A cysteine, set in a loop beside a glycine, is the landmark of this site on the putative Se/S carrier protein-like domain-containing protein from Bacillota. Neighbouring strands and a helix complete the surface, and the binder facing it is a nanobody.

Target sequence: MNLDSYYVATFYSTNYALKCEKILKTKNLNIKLIPVPRQVSSNCGLAARFSPECLSIFLDLCKEGTIEVEGVYSVEKDGKSLTFTELDLT

Starting nanobody: QVQLQESGGGLVQAGGSLRLSCKASGITVSKNFMTWYRQAPGKERELVALIDNPGIKYTVDSVKGRFTISRDNVQNTVYLEMNNLKPEDTAVYYCNAWDNSRKEHYWGQGTQVTVSS

Predicted structure:
């Protein structure tokens, strides 16, 4: 049984989520807009899910200001449970 | 209590058109962002289109130019107009409302769209 691991980014508003999706699509990154999980606090009902291989590039884009996020969480699935851990982006 | 009820699904031949409706009660569609998702058998639910509080619209690339989201604030209803339908559009279509004050999603029960070749 493989442990599913992925990341979820949250946004300040819808326009940030849509801009992020558009930019990441041009960079051929595997992301999907999803309903924000109830396990995270967000001001926007949209979130972006992406795989671990995209994390380094994603964070670089955040640091250079190309995309703007409210927060980023690592998500680990272990059986029936999901564990969300907020990353320190400062 | 918040309720969303989808309607307008059905069987249609490829190239055909359908208009889905999502009638809301207990929540105001013009004050919350509203989303259409779809889920094909064996696949995860995916975003199709949204309309936010100010009325800005977004559709995913796979349906851009074919699908249009809109709302009627008087009837408190959101629509998805689907044109030039393809067999790959076959799915259950769900309306979703994000209530920012409660930080909760509300879902309709879904409406089936089936596109035959």
């Amino acid at each position: 049984m493989n442990l599913d691991s992925y990341y979820v980014a949250t946004f300040y508003s819808t326009n940030y989520a849509l801009k992020c999706e558009k930019i990441l699509k041009t960079k051929n990154l595997n992301i999907k807009l999803i309903p924000v999980p109830r396990q995270v606090s967000s001001n926007c009902g949209l979130a972006a899910r992406f795989s671990p291989e995209c994390l380094s590039i994603f964070l670089d884009l955040c640091k250079e200001g190309t995309i703007e996020v409210e927060g980023v969480y690592s998500v680990e699935k272990d059986g029936k449970s999901l564990t969300f851990t907020e990353l320190d982006l400062t | 209590q918040v309720q969303l009820q989808e309607s307008g699904g059905g069987l249609v031949q490829a190239g055909g058109s359908l208009r889905l409706s999502c009638k809301a009660s207990g929540i105001t569609v013009s004050k919350n962002f509203m989303t259409w998702y779809r889920q094909a058998p064996g696949k995860e639910r995916e975003l199709v289109a949204l309309i936010d509080n100010p009325g800005i619209k977004y559709t995913v690339d796979s349906v851009k130019g074919r699908f249009t989201i809109s709302r009627d604030n008087v009837q408190n209803t959101v629509y998805l107009e689907m044109n030039n339908l393809k067999p790959e559009d076959t799915a259950v279509y769900y309306c979703n409302a994000w209530d920012n004050s409660r930080k909760e999603h509300y879902w309709g029960q879904g409406t089936q769209v089936t596109v035959s070749s």

All structures and changes in binding described here are computed, and none has been checked by experiment. Residues are numbered sequentially along each chain, without an antibody numbering scheme.

That cysteine is target C44. At the start, the binder's CDR3 meets its loop through W98, K103 and H105, while CDR2 lies against the target helix. Each variant is made from the best design so far and compared with it.

## Variant 1: F33Y+L50I+N100Y

Binder F33, in CDR1, rests on target G45 and L46. In CDR2, L50 touches target T14, and in CDR3, N100 grazes target N43. Following F33Y+L50I+N100Y, the complex is predicted to be less stable, and the starting design stays.

No reliable binding geometry emerges. The added hydroxyl, shifted branch or new ring could each disturb the fit, but their effects cannot be separated.

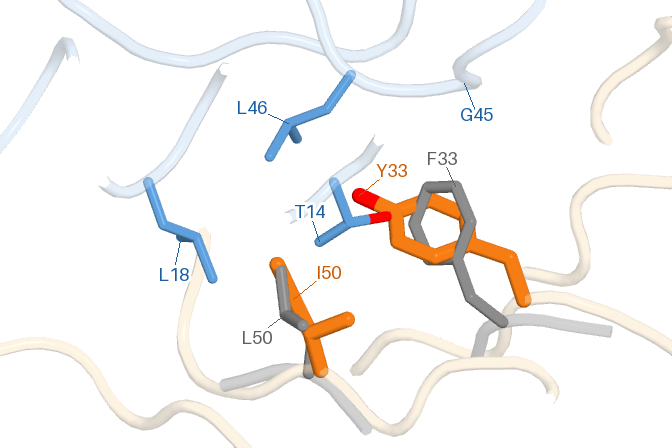
F33Y and L50I near target T14, L18, G45 and L46, with old side chains in gray, new ones in orange and target residues in blue. Dashes in these pictures mark polar contacts in a single prediction; the discussion ignores those that don't recur across predictions.

## Variant 2: L50V+Y58D+H105Q

Binder L50 touches target T14, while Y58, also in CDR2, leans on target L18 and hydrogen-bonds to E21. Binder H105 covers target P35, V36 and G45, bonding to the backbone of the latter two. The prediction places L50V+Y58D+H105Q about level with the starting design, which is retained.

Valine still reaches T14, aspartate reaches L18, and glutamine keeps the P35 contact and V36 bond. The E21 and G45 bonds disappear, as do salt bridges from binder E44 and D61 to target K32 and K25. New contacts may compensate: binder F33 meets target C44, and binder K103 bonds to the backbone of target S42.

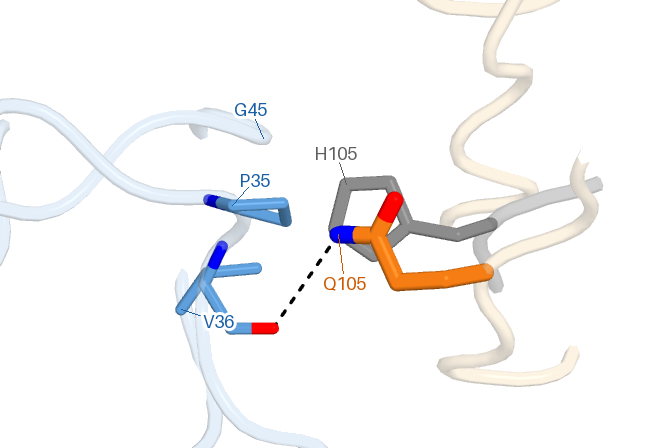
H105Q beside target P35, V36 and G45.

## Variant 3: W98I

Binder W98 spreads its indole ring over target V36, C44 and G45. In the model, W98I renders the binder far less sticky toward the target, so it is dropped.

The variant cannot be placed with confidence. A branched aliphatic side chain is probably a poor substitute for a flat ring here, since glycine has no side chain and leaves the target backbone open to close packing.

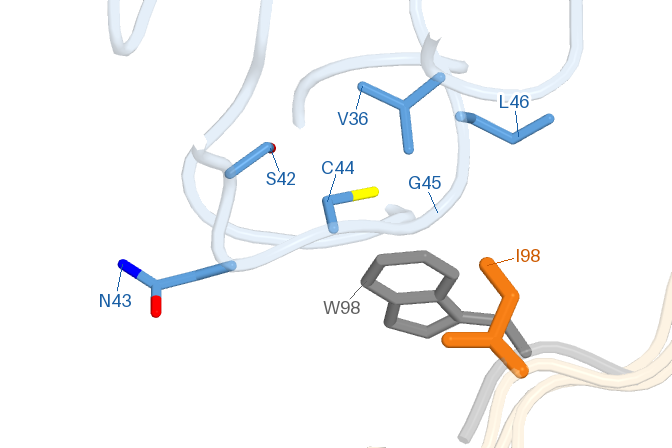
W98I laid onto the earlier design's pose, with target V36 and S42 through L46.

## Variant 4: W98F

The same tryptophan, lying on target V36, C44 and G45, now becomes phenylalanine. Following W98F, the modelled complex is about equally stable, and W98 stays.

Phenylalanine touches the same target residues. This suggests that a single aromatic ring supplies the useful surface, without the full bulk of the indole.

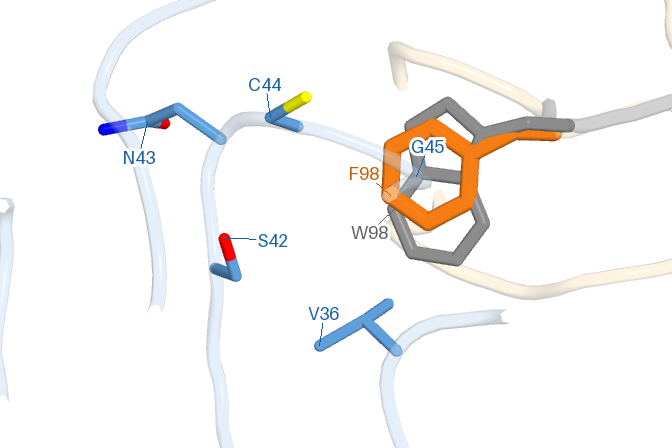
W98F against target V36 and S42 through G45.

## Variant 5: I56T

Binder I56 sits in CDR2 and has no lasting contact with the target. The calculation puts I56T far above the starting design, making this the best design so far.

Threonine makes no lasting contact either, and binder H105 even loses its bond to the backbone of target G45, so the contacts do not explain the gain. A smaller, more polar residue might favor a useful CDR2 conformation, but that is conjecture.

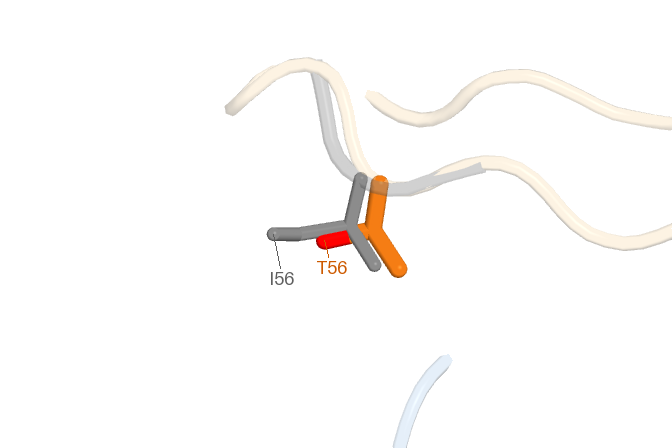
I56T, with no target residue close enough to be drawn.

## Variant 6: K31R

With I56T carried forward, the next mutation falls on binder K31, a CDR1 residue that does not steadily engage the target. K31R leaves the binder's predicted stickiness about the same and is not adopted.

Arginine finds no steady partner either. Keeping the positive charge at a position outside the interface plausibly changes little.

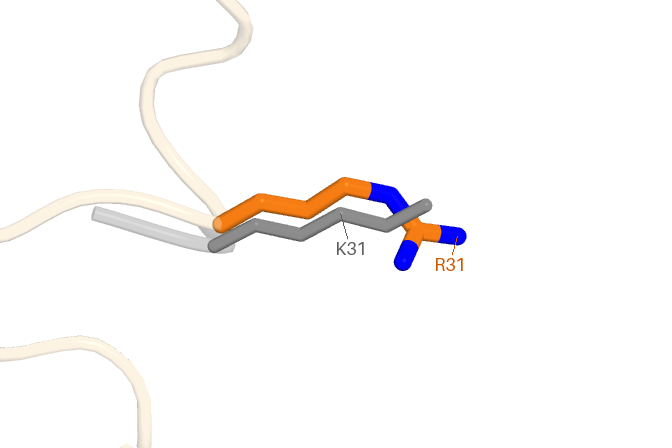
K31R, with no target residue near enough to appear.

## Variant 7: F33L+Y58H+K103A

In the best design so far, binder F33 touches target T14, G45 and L46. Binder Y58 engages target L18 and E21, and K103 hydrogen-bonds to target N43. After F33L+Y58H+K103A, the complex is predicted to be far less stable, and the set is discarded.

There is no dependable structure to inspect. Alanine cannot make lysine's side-chain hydrogen bond, although altered packing at binder positions 33 and 58 could matter as much.

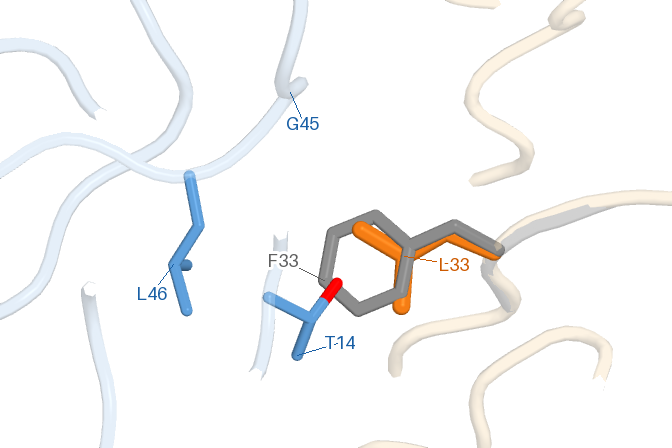
F33L laid onto the earlier design's pose, near target T14, G45 and L46.

## Variant 8: L50V+D52T+N100F

Binder L50 now contacts target T14 and L18, its CDR2 neighbour D52 has no steady partner, and N100 brushes target N43 and C44. L50V+D52T+N100F ranks far below the best design so far in predicted binding and is set aside.

The model settles on no clear arrangement. Because L50V is tolerated in variant 2, albeit in different company, suspicion leans toward the lost charge at position 52 or the bulky ring at 100.

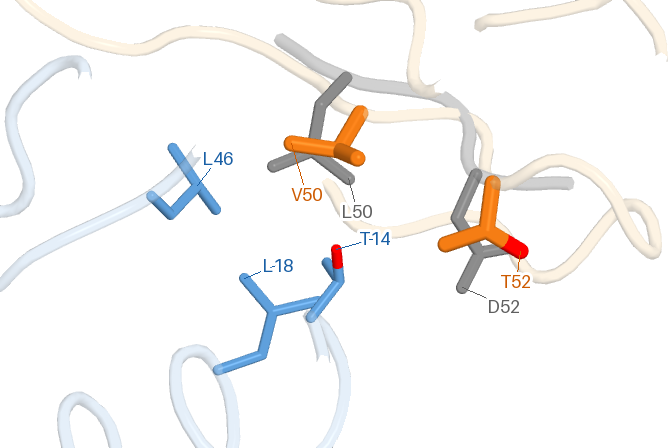
L50V and D52T near target T14, L18 and L46.

## Variant 9: F33R+W98Y+N100R

Binder F33 lies on target T14, G45 and L46, W98 covers target V36, C44 and G45, and N100 skims target N43 and C44. F33R+W98Y+N100R is expected to make the binder far less sticky and is not kept.

Its position on the target is uncertain. Tyrosine preserves an aromatic ring, so the arginines are the likelier cause: they bring long, charged side chains to an uncharged patch.

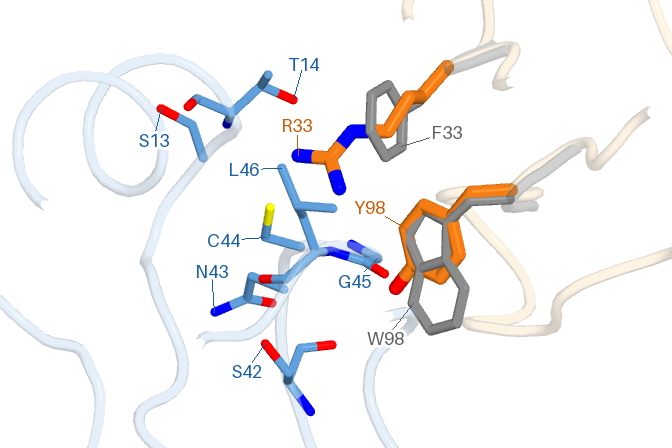
F33R and W98Y laid onto the earlier design's pose, with target S13, T14 and S42 through L46.

## Variant 10: W98N

Here a small amide replaces the binder ring that covers target V36, C44 and G45. Following W98N, the computed complex is far less stable, and tryptophan remains.

No trustworthy contacts can be assigned. Taken with isoleucine and phenylalanine, however, asparagine suggests that position 98 needs an aromatic face, which neither a greasy nor a polar substitute of smaller size provides.

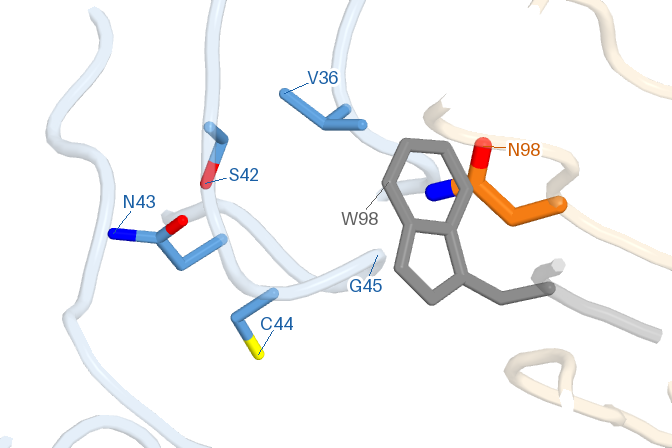
W98N with target V36 and S42 through G45.

## Variant 11: F33L+Y58F+K103S

Binder F33 meets target T14, G45 and L46. Binder Y58 touches target L18 and bonds to E21, while K103 bonds to target N43. The prediction places F33L+Y58F+K103S far below the best design so far, which stands.

The nanobody docks elsewhere, with its L33 on target L55 and S56, its F58 on target P52 and E53, and its S103 at target K63. These contacts probably reflect a weakened hold on the original site, though no single mutation can be blamed.

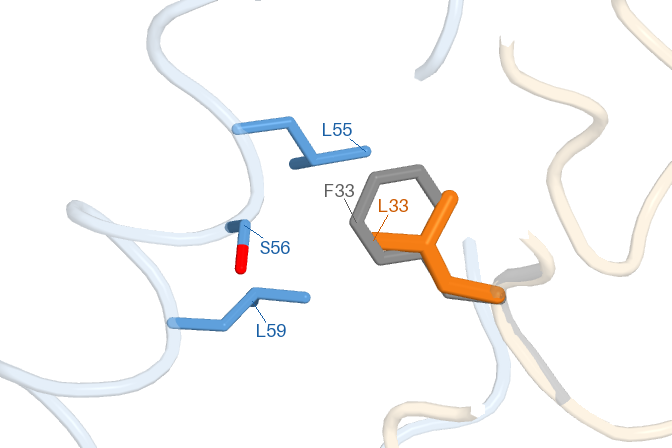
F33L near target L55, S56 and L59, with the old binder laid onto the new pose.

## Variant 12: L50F+D52Y+Y58A

All three mutations lie in the binder's CDR2, where L50 touches target T14 and L18, D52 lacks a steady contact, and Y58 engages target L18 and E21. As modelled, L50F+D52Y+Y58A renders the binder far less sticky, and it is dropped.

No convincing complex results. Two new rings may crowd the target helix, while alanine removes most of the side chain that lay against it.

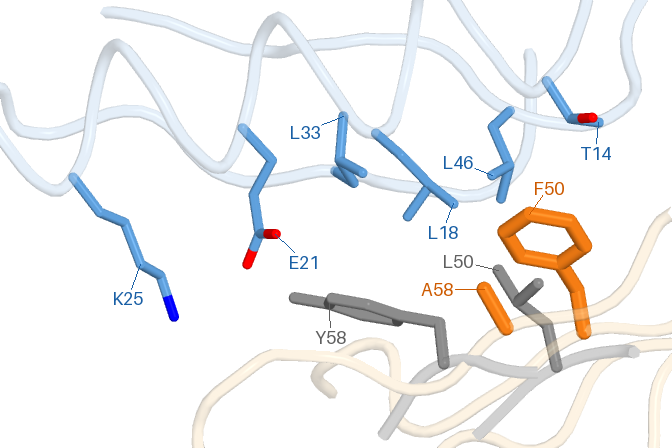
L50F and Y58A among target T14, L18, E21, K25, L33 and L46.

## Variant 13: F33M+W98Y+N100S

Binder F33 rests on target T14, G45 and L46, W98 on target V36, C44 and G45, and N100 lightly on target N43 and C44. Following F33M+W98Y+N100S, the complex is predicted to be more stable. These mutations join I56T in the best design so far.

Methionine and tyrosine preserve the old packing, and tyrosine adds a hydrogen bond to the backbone of target S42. Serine only grazes target N43. Binder L50 also gains contact with target L46, and binder K103 with target S42. The new bond and flexible methionine may seat the loop better, but the credit belongs to the set. Since variant 9 also contains W98Y, its companions evidently matter.

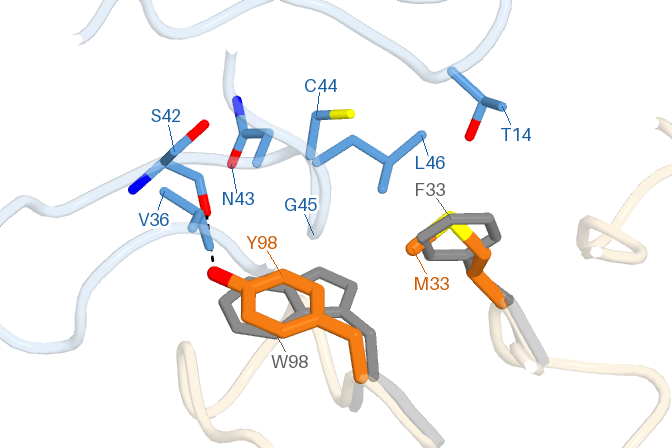
W98Y and F33M with target T14, V36 and S42 through L46.

## Variant 14: M33L+Y58H+Y98W

Binder M33 contacts target T14, G45 and L46, and Y58 contacts target L18 and E21. Binder Y98 covers target V36, C44 and G45 and bonds to S42. Computed binding puts M33L+Y58H+Y98W far below the best design so far, so none of it is kept.

The nanobody moves: its L33 touches target L55, its H58 meets target P52 and bonds to E53, and its W98 meets target L59 and bonds to D60. As in variants 7 and 11, leucine at 33 accompanies a large loss, but always alongside a change at 58, so the cause remains open.

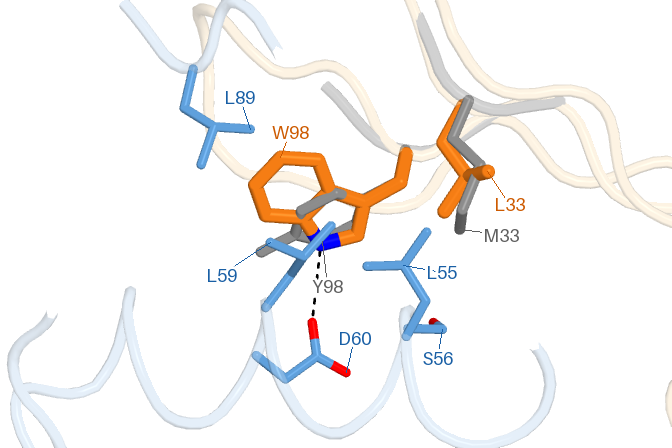
Y98W and M33L near target L55, S56, L59, D60 and L89, with the old binder laid onto the new pose.

## Variant 15: E104D

Binder E104, in CDR3, has no persistent target contact. E104D is predicted to leave the binder about as sticky as before and is not carried forward.

Aspartate just brushes target R38, while binder M33 loses touch with target T14. Shortening a peripheral side chain while keeping its charge seems to matter little.

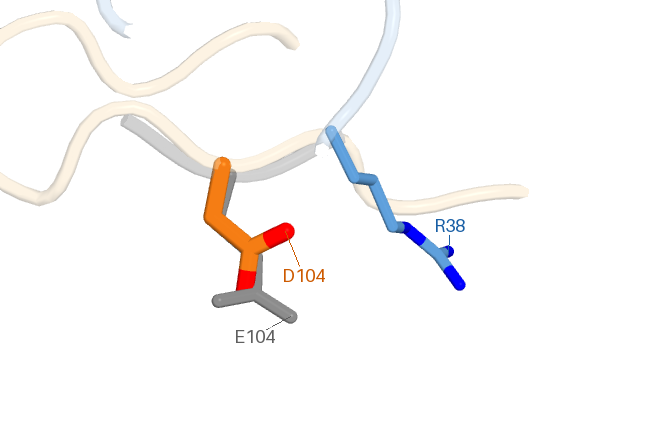
E104D beside target R38.

## Variant 16: L50K+Y58L+Y98R

Binder L50 sits against target T14 and L46, and Y58 against target L18 and E21. Binder Y98 holds target V36, S42, C44 and G45. With L50K+Y58L+Y98R, the modelled complex is far less stable, and the variant is discarded.

Its binding geometry is unresolved. Burying positive charges where leucine and an aromatic ring used to pack is probably costly, because charged groups must shed their water to enter an interface.

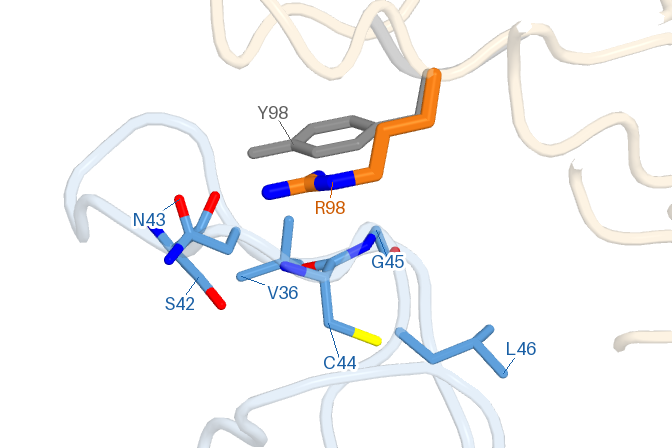
Y98R laid onto the earlier design's pose, with target V36 and S42 through L46.

## Variant 17: L50Y+Y98V+H105R

Binder L50 touches target T14 and L46, and Y98 lies over the target's cysteine loop. Binder H105 contacts target P35, V36 and G45, bonding to the V36 backbone. The calculation ranks L50Y+Y98V+H105R far below the best design so far, which is unchanged.

The model offers no reliable placement. Losing the ring at 98 could be enough, judging from variants 3 and 10, and the larger residues at 50 and 105 may add crowding.

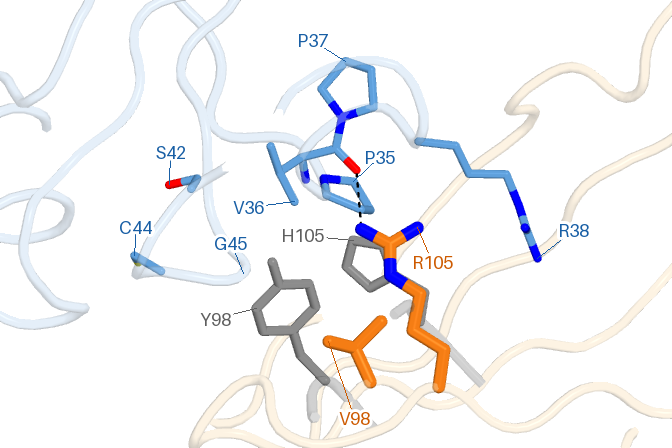
H105R and Y98V near target P35 through R38, S42, C44 and G45.

## Variant 18: D52N+Y58L+Y98W

In the best design so far, binder D52 touches target T14, Y58 leans on target L18 and bonds to E21, and Y98 covers the cysteine loop and bonds to target S42. D52N+Y58L+Y98W is predicted to render the binder far less sticky and is not kept.

Asparagine only skims target T14 and N15. Leucine and tryptophan retain the packing but lose the E21 and S42 bonds. Binder L47 parts from target L33, although binder H105 regains its bond to target G45. The losses probably add up, since variant 2 gives up the E21 bond without a net penalty.

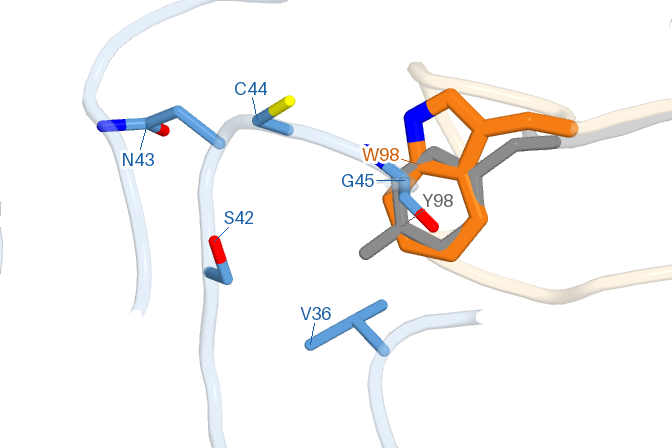
Y98W against target V36 and S42 through G45.

## The resulting design

The best design overall is variant 13, carrying F33M+I56T+W98Y+N100S. It is predicted to bind far better than the start, with moderate confidence in the modelled interface.

Final sequence: QVQLQESGGGLVQAGGSLRLSCKASGITVSKNMMTWYRQAPGKERELVALIDNPGTKYTVDSVKGRFTISRDNVQNTVYLEMNNLKPEDTAVYYCNAYDSSRKEHYWGQGTQVTVSS

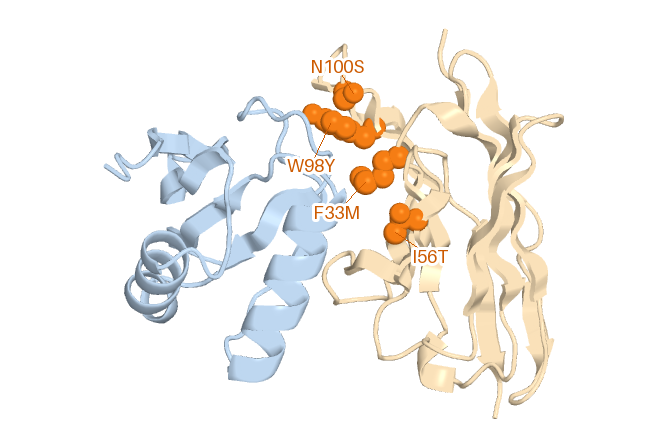
The whole final complex, with the target in pale blue, the binder in pale orange and the side chains that differ from the start as orange spheres.

## What this target wants from a binder

The predictions most clearly favor an aromatic ring at binder position 98, over target V36, C44 and G45. Tryptophan and phenylalanine perform alike. Tyrosine, which also bonds to the target S42 backbone, does best in combination with methionine at 33 and a small serine at 100. Away from the contacts, threonine is strongly favored over isoleucine at 56, for reasons that remain unclear.

Along the target helix, the favored design keeps uncharged packing side chains at binder positions 33 and 50, aspartate at 52, and a tyrosine at 58 that reaches both target L18 and E21. Binder K103 and H105 supply hydrogen bonds to target N43 and V36. The framework contributes too, though no variant tests it: binder Y37 and W107 rest on target P35, L47 meets target L33, E44 pairs with target K32 and R49, and D61 with target K25.

The predictions disfavor non-aromatic residues at binder position 98. With less certainty, because these mutations come only in groups, they also argue against positive charges at 33 or 50, rings at 50, bulky residues at 100, and leucine at 33 combined with replacement of Y58.